# Design review: a 70-residue minibinder against a reverse transcriptase-like protein

The target is a reverse transcriptase-like protein from the Terrabacteria group; the sequence may be one domain of it.

Target sequence: MPDCLVFYVDAALDRYGRAGCGLAVFFQGRPLYTESFGFAHEGGSAQLEAHICAAALELAASRWPLYRVVVRTDCAPVVRSREPSSDSFRAAIDEVRARIRRGQRVVRYISRKANPAHDLAREGLKMFLRQGMEAAA

Starting binder sequence: NEEEEKEEEIREEIKEIVEETLLEYAAKNIDEEMIKDVIENAKVLFPDLKDDPEFVKLIIKVVNEVVASQ

Structure prediction before any mutation:
């Protein structure tokens, strides 16, 4: 049986282009690593989710090249991604597709309620908002 | 025919979902939680079929076929 890592990813985006990203990595059901971070984002939420999925696939390929990896997202458009709705979303989806390797590194759907990265993404947004408030002081 | 080709495409996508689910859980058989996961992912890929009871029957048929081939 191949070893399997699961990368849970999520994003939060407000109406002012302030974003948070959450990542949780599990190995065989055990949590190994979590991260939250924030940043400014131009574009839609589906484009952002696609970029995060592509980044997770890239990280998996570079750090764990011999492991089977599943990236879980609650963004159905990224999972379905057959007819992109905009040029910017298409470009992000192309990055995801370029990094998928069936049987080794794939993207799969998870509901928002089951996604452990959801709270991490919101924490990343809060960290970004806090940093902006501190800089303005 | 077009209808047979489309059904085979759907069946192959479901098969891939089942195989990836077995690999993710390091399992040789599918339990209730894994079937829910398979069904949810299949409905995301084929949203036009999400309310069709024949689609769930097809999913279960493919699950049984893949498990039997282990």
């Amino acid at each position: 049986m191949p070893d399997c890592l699961v990368f849970y990813v999520d994003a939060a985006l407000d109406r002012y282009g302030r974003a948070g990203c959450g990542l949780a990595v599990f190995f065989q059901g055990r949590p190994l690593y979590t991260e939250s971070f924030g940043f400014a984002h131009e574009g839609g939420s589906a484009q952002l989710e696609a970029h995060i999925c592509a980044a997770a696939l890239e990280l998996a390929a570079s750090r764990w090249p011999l492991y089977r990896v599943v990236v879980r997202t609650d963004c159905a458009p990224v999972v379905r991604s057959r007819e992109p709705s905009s040029d910017s979303f298409r470009a992000a989806i192309d990055e995801v597709r370029a990094r998928i390797r069936r049987g080794q590194r794939v993207v799969r759907y998870i509901s928002r309620k089951a996604n452990p990265a959801h709270d991490l993404a919101r924490e990343g947004l809060k960290m970004f908002l806090r940093q902006g408030m501190e800089a303005a002081a | 025919n077009e209808e047979e080709e489309k059904e085979e495409e759907i069946r192959e996508e479901i098969k891939e979902i089942v195989e990836e689910t077995l690999l993710e859980y390091a399992a040789k058989n599918i339990d209730e939680e894994m079937i829910k996961d398979v069904i949810e992912n299949a409905k995301v890929l084929f949203p036009d079929l999400k309310d069709d009871p024949e689609f769930v029957k097809l999913i279960i048929k493919v699950v049984n076929e893949v498990v039997a081939s282990q």

Every structure and every binding effect described here is a computational prediction; none comes from an experiment.

1. The first variant changes E to L at position 19 and Y to H at position 25, both in helix 1 of the binder. The modelled interaction gets much stronger, and both changes are carried forward. Neither residue has a steady contact with the target before or after, so the contacts do not explain the gain directly. What moves is the surroundings: binder I17 now packs on target R108, E20 on target V70 and L23 on target M1, while E9 and E13 lose their salt bridges with target R82 and T21 loses its hydrogen bond to R108. A small resettling of helix 1 may be involved, but the model does not show which change causes it.

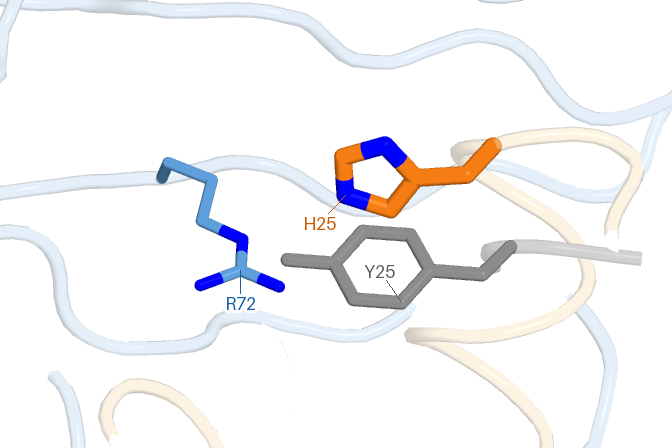
Y to H at position 25, near target R72, with the old side chain in gray, the new one in orange and the target's residue in blue. In every panel, a dashed line is a polar contact in that particular model; some don't hold up in repeat predictions, and the text doesn't count them.

2. This variant makes three changes in helix 1: I to V at position 17, E to F at position 20 and E to R at position 24. The calculation strongly disfavors it, and the best design so far stays as it was. Before the changes, I17 packs on target R108, E20 forms salt bridges with target R68 and R108, and E24 packs on target V6 and V70 while pairing with R72. Afterwards the model no longer settles on a reliable placement, so no new contacts can be read. A likely contributor is charge: two acids that face arginines are gone, and one has become an arginine itself. The three changes are not separated.

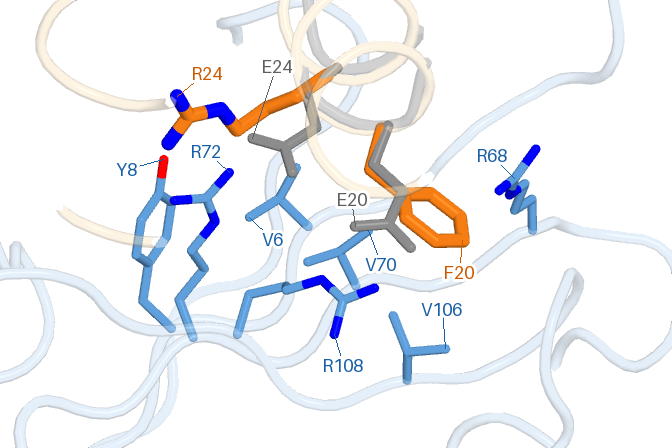
E to F at position 20 and E to R at position 24, laid onto the earlier design's pose, with target R68, V70, R72 and R108 among the residues drawn.

3. Here T becomes Q at position 21 in helix 1, and V becomes Y at position 44 in helix 2. The modelled interaction gets much weaker, and neither change is kept. T21 has only a marginal contact with target R72. V44 is far more engaged: its side chain packs on target A76, V79 and Y109, and its backbone hydrogen-bonds to R80. The predicted placement of the variant is too uncertain to show what replaces this. Tyrosine is much larger than valine, so crowding at position 44 is a reasonable inference, though the change at 21 came along with it.

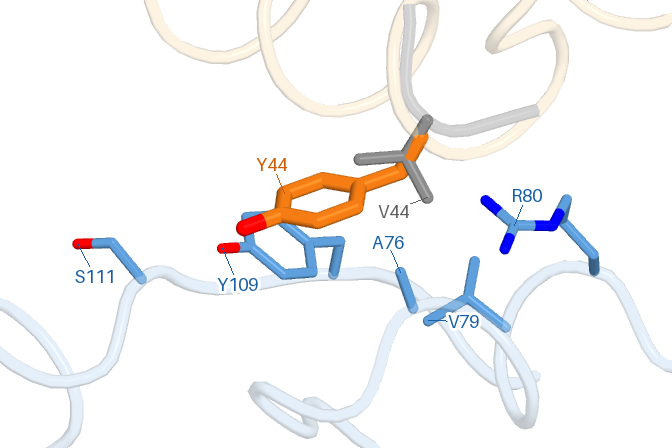
V to Y at position 44, laid onto the earlier design's pose, with target A76, V79, R80, Y109 and S111.

4. The next changes are L to A at position 23 in helix 1, A to G at position 26 in the loop that follows, and N to Q at position 41 in helix 2. Together they are strongly disfavored by the calculation, so the best design so far is unchanged. Q41 keeps everything N41 had: packing on target R108 and Y109, and a hydrogen bond from its side chain to the backbone of Y109. The losses lie elsewhere. L23 had packed on target M1, C4 and R68, whereas A23 only grazes P2 and R68; G26 gives up the packing of A26 on Q28. E20 also loses its salt bridge with R68 and its packing on V70, while E24 gains a salt bridge with R108. Less nonpolar contact around positions 23 and 26 may contribute, but this variant cannot say which change matters.

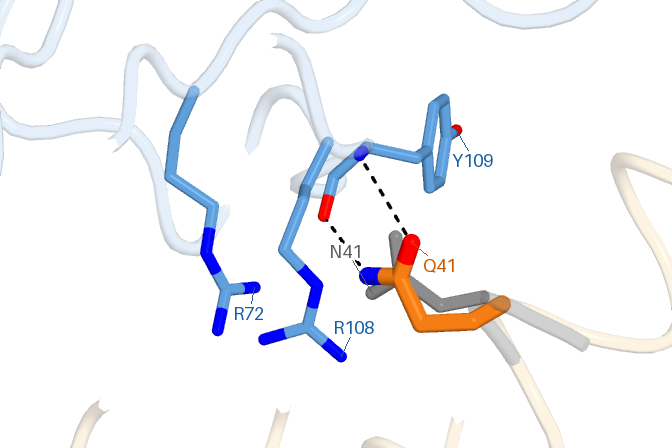
N to Q at position 41, beside target R72, R108 and Y109.

5. Three helix 2 residues change at once: N to E at position 41, V to D at position 44 and L to E at position 45. The modelled interaction becomes much weaker, and all three are dropped. N41 holds target Y109 and touches R108, V44 packs on A76, V79 and Y109, and L45 packs on V79. With the acids in place, the interface can no longer be modelled with confidence. Putting charge where valine and leucine meet nonpolar target side chains is a plausible cost, even with arginines nearby.

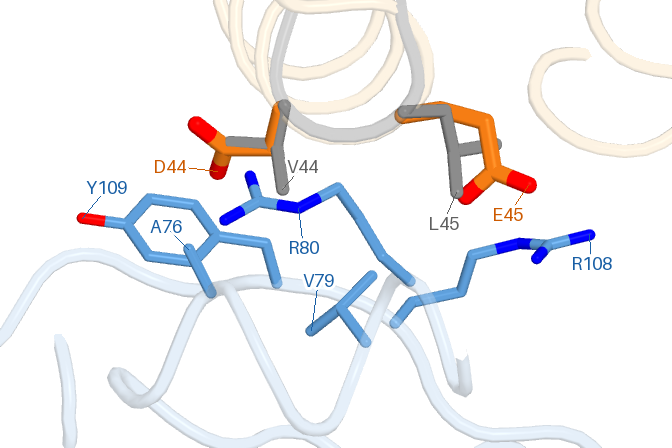
V to D at position 44 and L to E at position 45, laid onto the earlier design's pose, with target A76, V79, R80, R108 and Y109.

6. Two helix 1 acids are altered: E to S at position 13 and E to D at position 24. This is strongly disfavored in the calculation, and the best design so far stands. E13 forms a salt bridge with target R102, which serine, having no charge, cannot replace. E24 both pairs with target R72 and packs on V6 and V70. Aspartate keeps the charge but is shorter, so it may serve that double role less well. No dependable pose emerges to test this, and the two effects remain mixed.

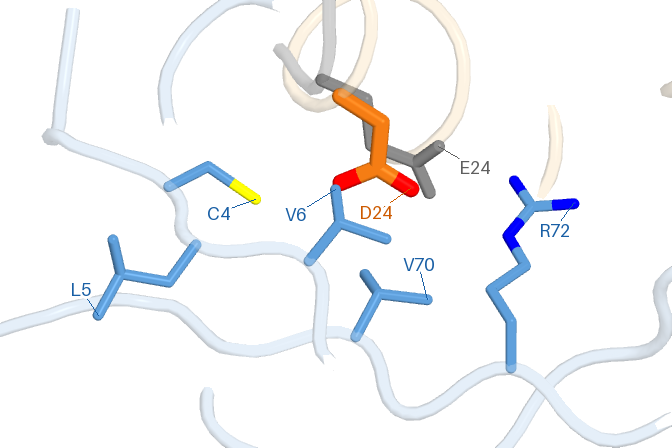
E to D at position 24, laid onto the earlier design's pose, with target C4, L5, V6, V70 and R72.

7. In helix 2, D becomes N at position 37, E becomes A at position 40 and L becomes V at position 45. The modelled interaction gets much weaker, and none of these changes is carried forward. D37 pairs with target R72, E40 packs on Y109 and L45 packs on V79. The variant's own contacts are not reliably predicted. The clearest chemical loss is the negative charge at 37, since asparagine cannot form a salt bridge with R72; the smaller side chains at 40 and 45 may add to it.

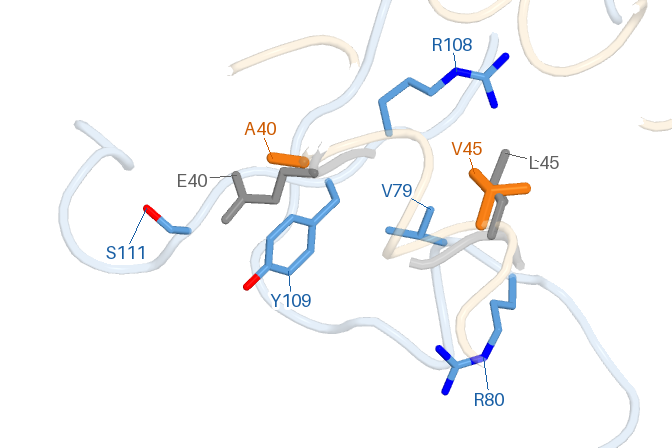
E to A at position 40 and L to V at position 45, laid onto the earlier design's pose, with target V79, R80, R108, Y109 and S111.

8. This variant combines E to D at position 16 in helix 1 with N to K at position 41 in helix 2. It is strongly disfavored by the calculation, leaving the best design so far in place. E16 forms a salt bridge with target R68, and N41 packs on R108 and Y109 while hydrogen-bonding to the backbone of Y109. Once changed, the complex has no well-defined predicted arrangement. Lysine brings a positive charge next to R108, a likely source of repulsion, but the shorter acid at 16 could also matter.

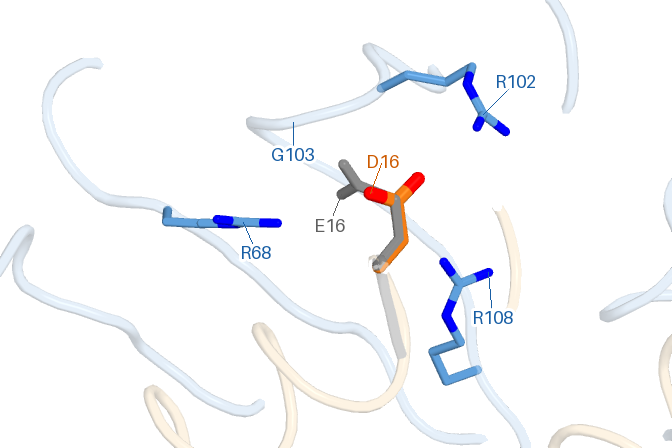
E to D at position 16, laid onto the earlier design's pose, with target R68, R102, G103 and R108.

9. Now E becomes V at position 24 in helix 1, and in helix 2 D becomes E at position 37 and N becomes S at position 41. The modelled interaction is much weaker, and the changes are not kept. This time the contacts remain readable. V24 still packs on target V6 and V70 but loses the salt bridge with R72. E37 keeps its own salt bridge with R72. S41 makes only slight contact with R108 and Y109, and the hydrogen bond to the backbone of Y109 is gone. The lost polar contacts at 24 and 41 are the probable cause, in unknown proportion.

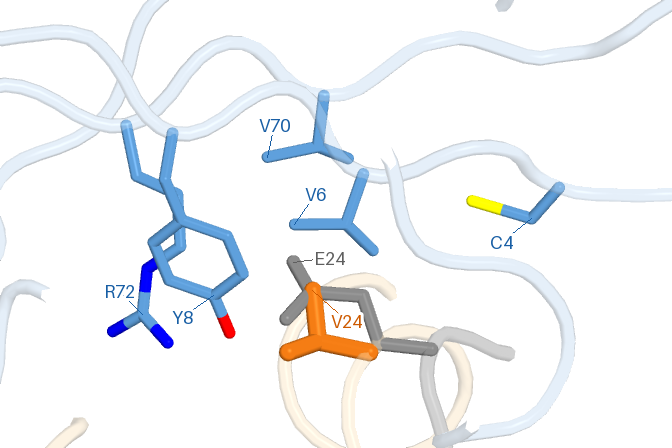
E to V at position 24, beside target C4, V6, Y8, V70 and R72.

10. The changes are L to F at position 22 in helix 1, with E to A at position 40 and V to D at position 44 in helix 2. The calculation disfavors this combination strongly, and the best design so far remains. L22 has no steady contact with the target, while E40 packs on target Y109 and V44 packs on A76, V79 and Y109. The model gives no trustworthy placement afterwards. A charged aspartate in V44's nonpolar setting is a reasonable suspect, though the three changes cannot be told apart.

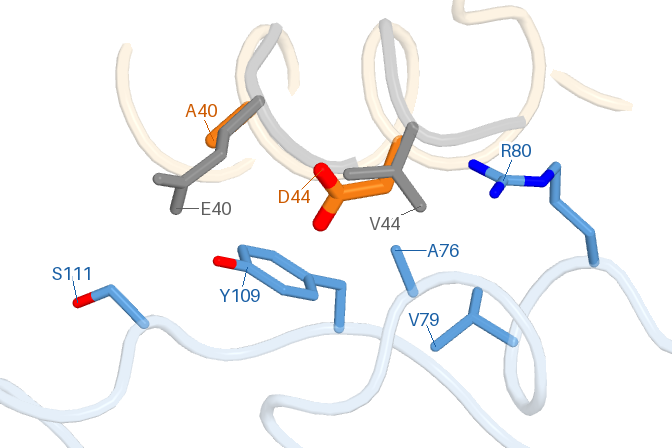
E to A at position 40 and V to D at position 44, laid onto the earlier design's pose, with target A76, V79, R80, Y109 and S111.

11. Three sites change: E to I at position 24 in helix 1, D to W at position 37 in helix 2, and P to E at position 47 in the loop after it. The modelled interaction gets much weaker, so nothing is carried over. E24 and D37 both form salt bridges with target R72, and P47 packs on R80. Isoleucine and tryptophan carry no charge, so both partners of R72 are removed together, which probably hurts. The new acid at 47 lies near an arginine, yet that does not rescue the variant, whose pose stays unresolved.

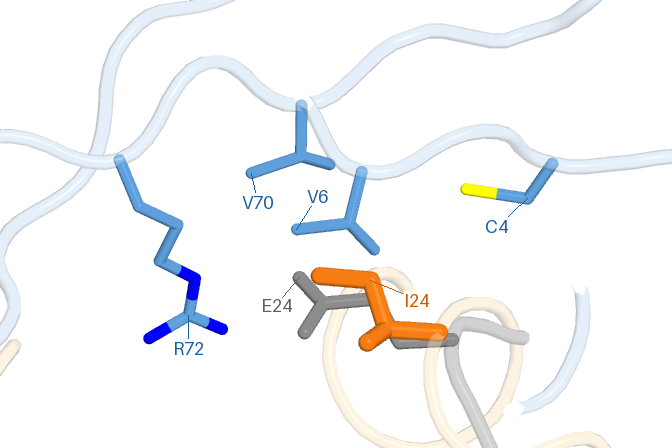
E to I at position 24, laid onto the earlier design's pose, with target C4, V6, V70 and R72.

12. Here E becomes Y at position 20 in helix 1, while in helix 2 E becomes K at position 40 and L becomes E at position 45. This is strongly disfavored by the calculation, and the best design so far is untouched. E20 pairs with target R68 and R108 and packs on V70; E40 packs on Y109; L45 packs on V79. No clear interface is predicted for the variant. Tyrosine cannot supply the negative charge that E20 offers two arginines, a likely part of the loss, with the other two changes confounded.

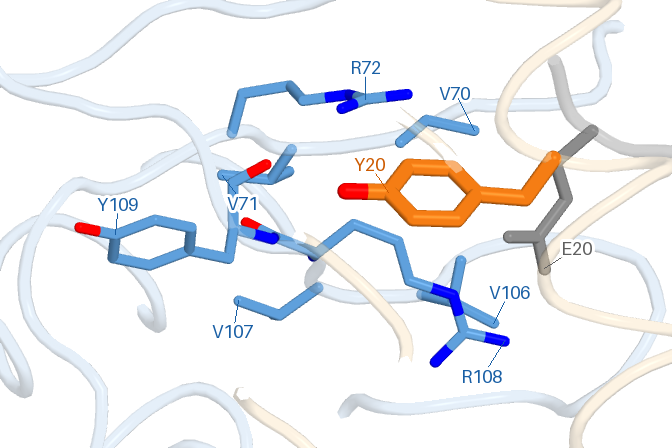
E to Y at position 20, laid onto the earlier design's pose, with target V70, R72, V106, R108 and Y109 among the residues drawn.

13. This variant changes N to S at position 1 in the starting loop, and E to D at position 20 and L to A at position 23 in helix 1. The modelled interaction gets stronger, and all three changes join the best design so far. Position 1 has no steady contact with the target in either form. D20 keeps the salt bridges with target R68 and R108 while giving up packing on V70 and R108. A23 still packs on C4 and R68 but no longer on M1. Smaller side chains may fit more cleanly here while the acid is retained, but the contacts alone do not explain the gain, and no single change earns the credit.

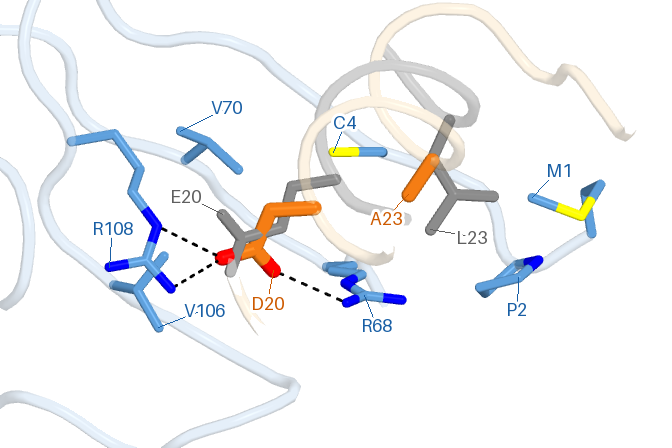
E to D at position 20 and L to A at position 23, with target M1, C4, R68, V70 and R108 among the residues drawn.

14. Next, D becomes K at position 20 in helix 1 and N becomes E at position 41 in helix 2. The modelled interaction gets much weaker, and both changes are dropped. D20 had formed salt bridges with target R68 and R108; lysine has the same charge as those arginines and would be expected to repel them. N41 had held the backbone of Y109. The resulting pose is too uncertain to show what E41 does, so its share is open.

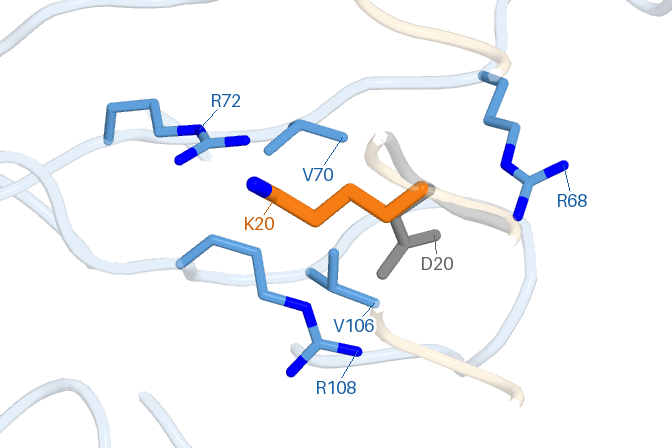
D to K at position 20, laid onto the earlier design's pose, with target R68, V70, R72, V106 and R108.

15. K becomes L at position 28, in the loop between helices 1 and 2, and D becomes E at position 37 in helix 2. The calculation disfavors the pair plainly, though less severely than many of the earlier variants, and the best design so far is kept. Position 28 touches nothing steadily before or after. D37 loses its salt bridge with target R72 when it becomes glutamate. The charge is unchanged, so the extra length may be what suits this site less well; yet E37 did keep that bridge in variant 9, so the effect depends on context.

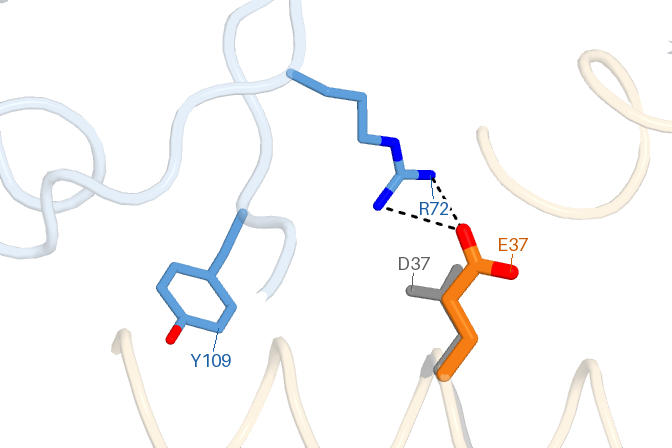
D to E at position 37, beside target R72 and Y109.

16. The changes are L to M at position 22 in helix 1 and E to L at position 40 in helix 2. The modelled interaction is essentially unchanged, and the best design so far is not replaced. L22 makes only fleeting contact with target M1, and M22 makes none that is steady. At position 40, leucine packs on target Y109 just as glutamate did. This suggests that what counts there is packing against the aromatic ring, not the charge.

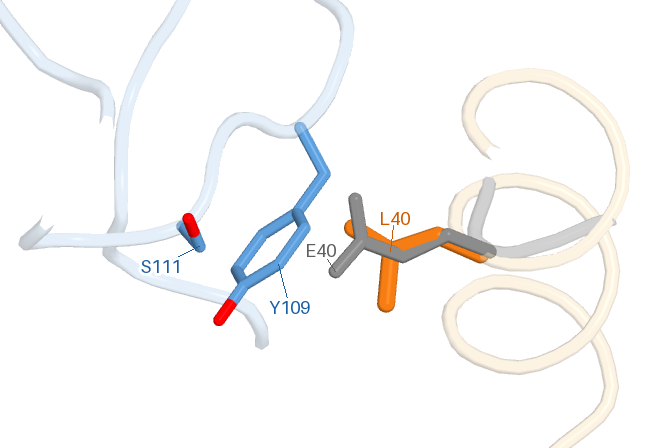
E to L at position 40, beside target Y109 and S111.

17. E becomes K at position 8 in helix 1, and S becomes A at position 69 near the end of helix 3. The calculation sees no real difference, and the best design so far stays. Neither residue has a steady contact with the target in either form, which fits the flat result: even reversing a charge has little predicted effect this far from the interface.

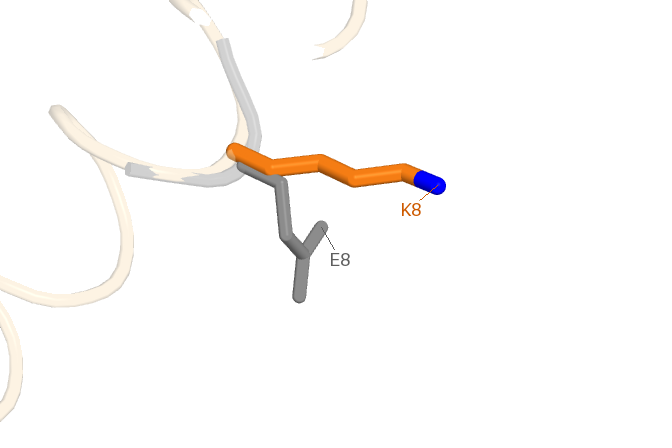
E to K at position 8, where no target residue is close enough to be drawn.

18. This variant pairs I to L at position 17 in helix 1 with N to E at position 41 in helix 2. The modelled interaction gets much weaker, and neither change is kept. E41 looks well connected: it packs on target V79, R108 and Y109, forms a salt bridge with R108 and still hydrogen-bonds to the backbone of Y109. L17, however, has little left of I17's packing on R108, and the whole binder shifts. E13 loses its salt bridge with R102, and D20 loses those with R68 and R108. The new bond at 41 may come at the expense of the older network, though the two changes are not separated.

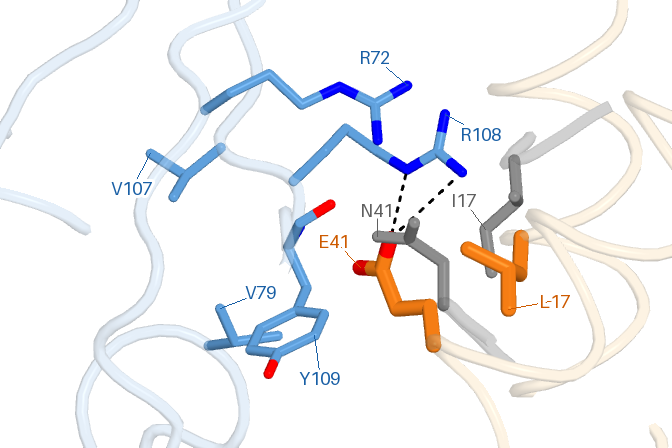
I to L at position 17 and N to E at position 41, with target R72, V79, V107, R108 and Y109.

19. A becomes G at position 26 in the loop after helix 1, E becomes L at position 40 in helix 2, and I becomes V at position 59 in helix 3. The modelled interaction stays about level, so the best design so far is retained. G26 has less contact with target Q28 than A26 did, L40 again packs on Y109, and position 59 has no steady contact either way. The backbone hydrogen bond from L45 to target R82 disappears. These small losses evidently carry little net weight in the calculation, or are offset elsewhere.

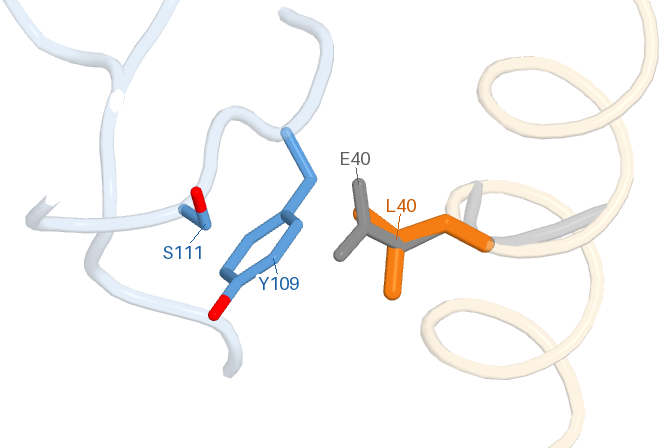
E to L at position 40, beside target Y109 and S111.

The overall best is the design reached in variant 13, which carries E19L, Y25H, N1S, E20D and L23A. Its modelled interaction is much stronger than that of the starting design, and its interface is predicted with confidence.

Final binder sequence: SEEEEKEEEIREEIKEIVLDTLAEHAAKNIDEEMIKDVIENAKVLFPDLKDDPEFVKLIIKVVNEVVASQ

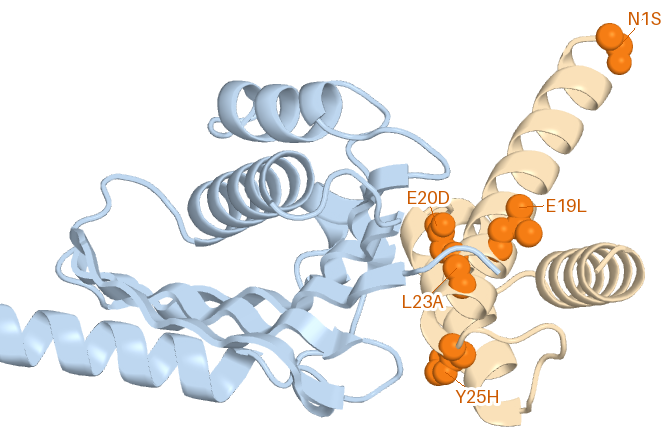
The whole final complex, with the target in pale blue, the binder in pale orange and the side chains that differ from the start as orange spheres.

What this target wants, as far as the predictions go, is negative charge for its arginines and compact nonpolar packing beside them. In helix 1, they favor an acid at position 20 for target R68 and R108, where aspartate is accepted but phenylalanine, tyrosine and lysine appear only in disfavored variants. They favor glutamate at 24, which pairs with R72 and packs on V6 and V70; arginine, aspartate, valine and isoleucine all accompany large losses. Glutamate at 13, facing R102, is also worth keeping, on thinner evidence. Alanine at 23 works in the final design, although it also appeared in a poor combination.

In helix 2, the predictions favor aspartate at 37 for R72, with glutamate less dependable. Asparagine at 41 is the safest choice against Y109, because every replacement tried there came in a strongly disfavored variant, always with other changes. Valine at 44 and leucine at 45 suit the patch around A76, V79 and R80; acids at either site, or a bulky tyrosine at 44, are best avoided. Position 40 needs something that packs on Y109, and glutamate and leucine serve about equally. Positions 8 and 69 look free to vary. Most changes were tested together, so these preferences are firmer as a pattern than as verdicts on single residues.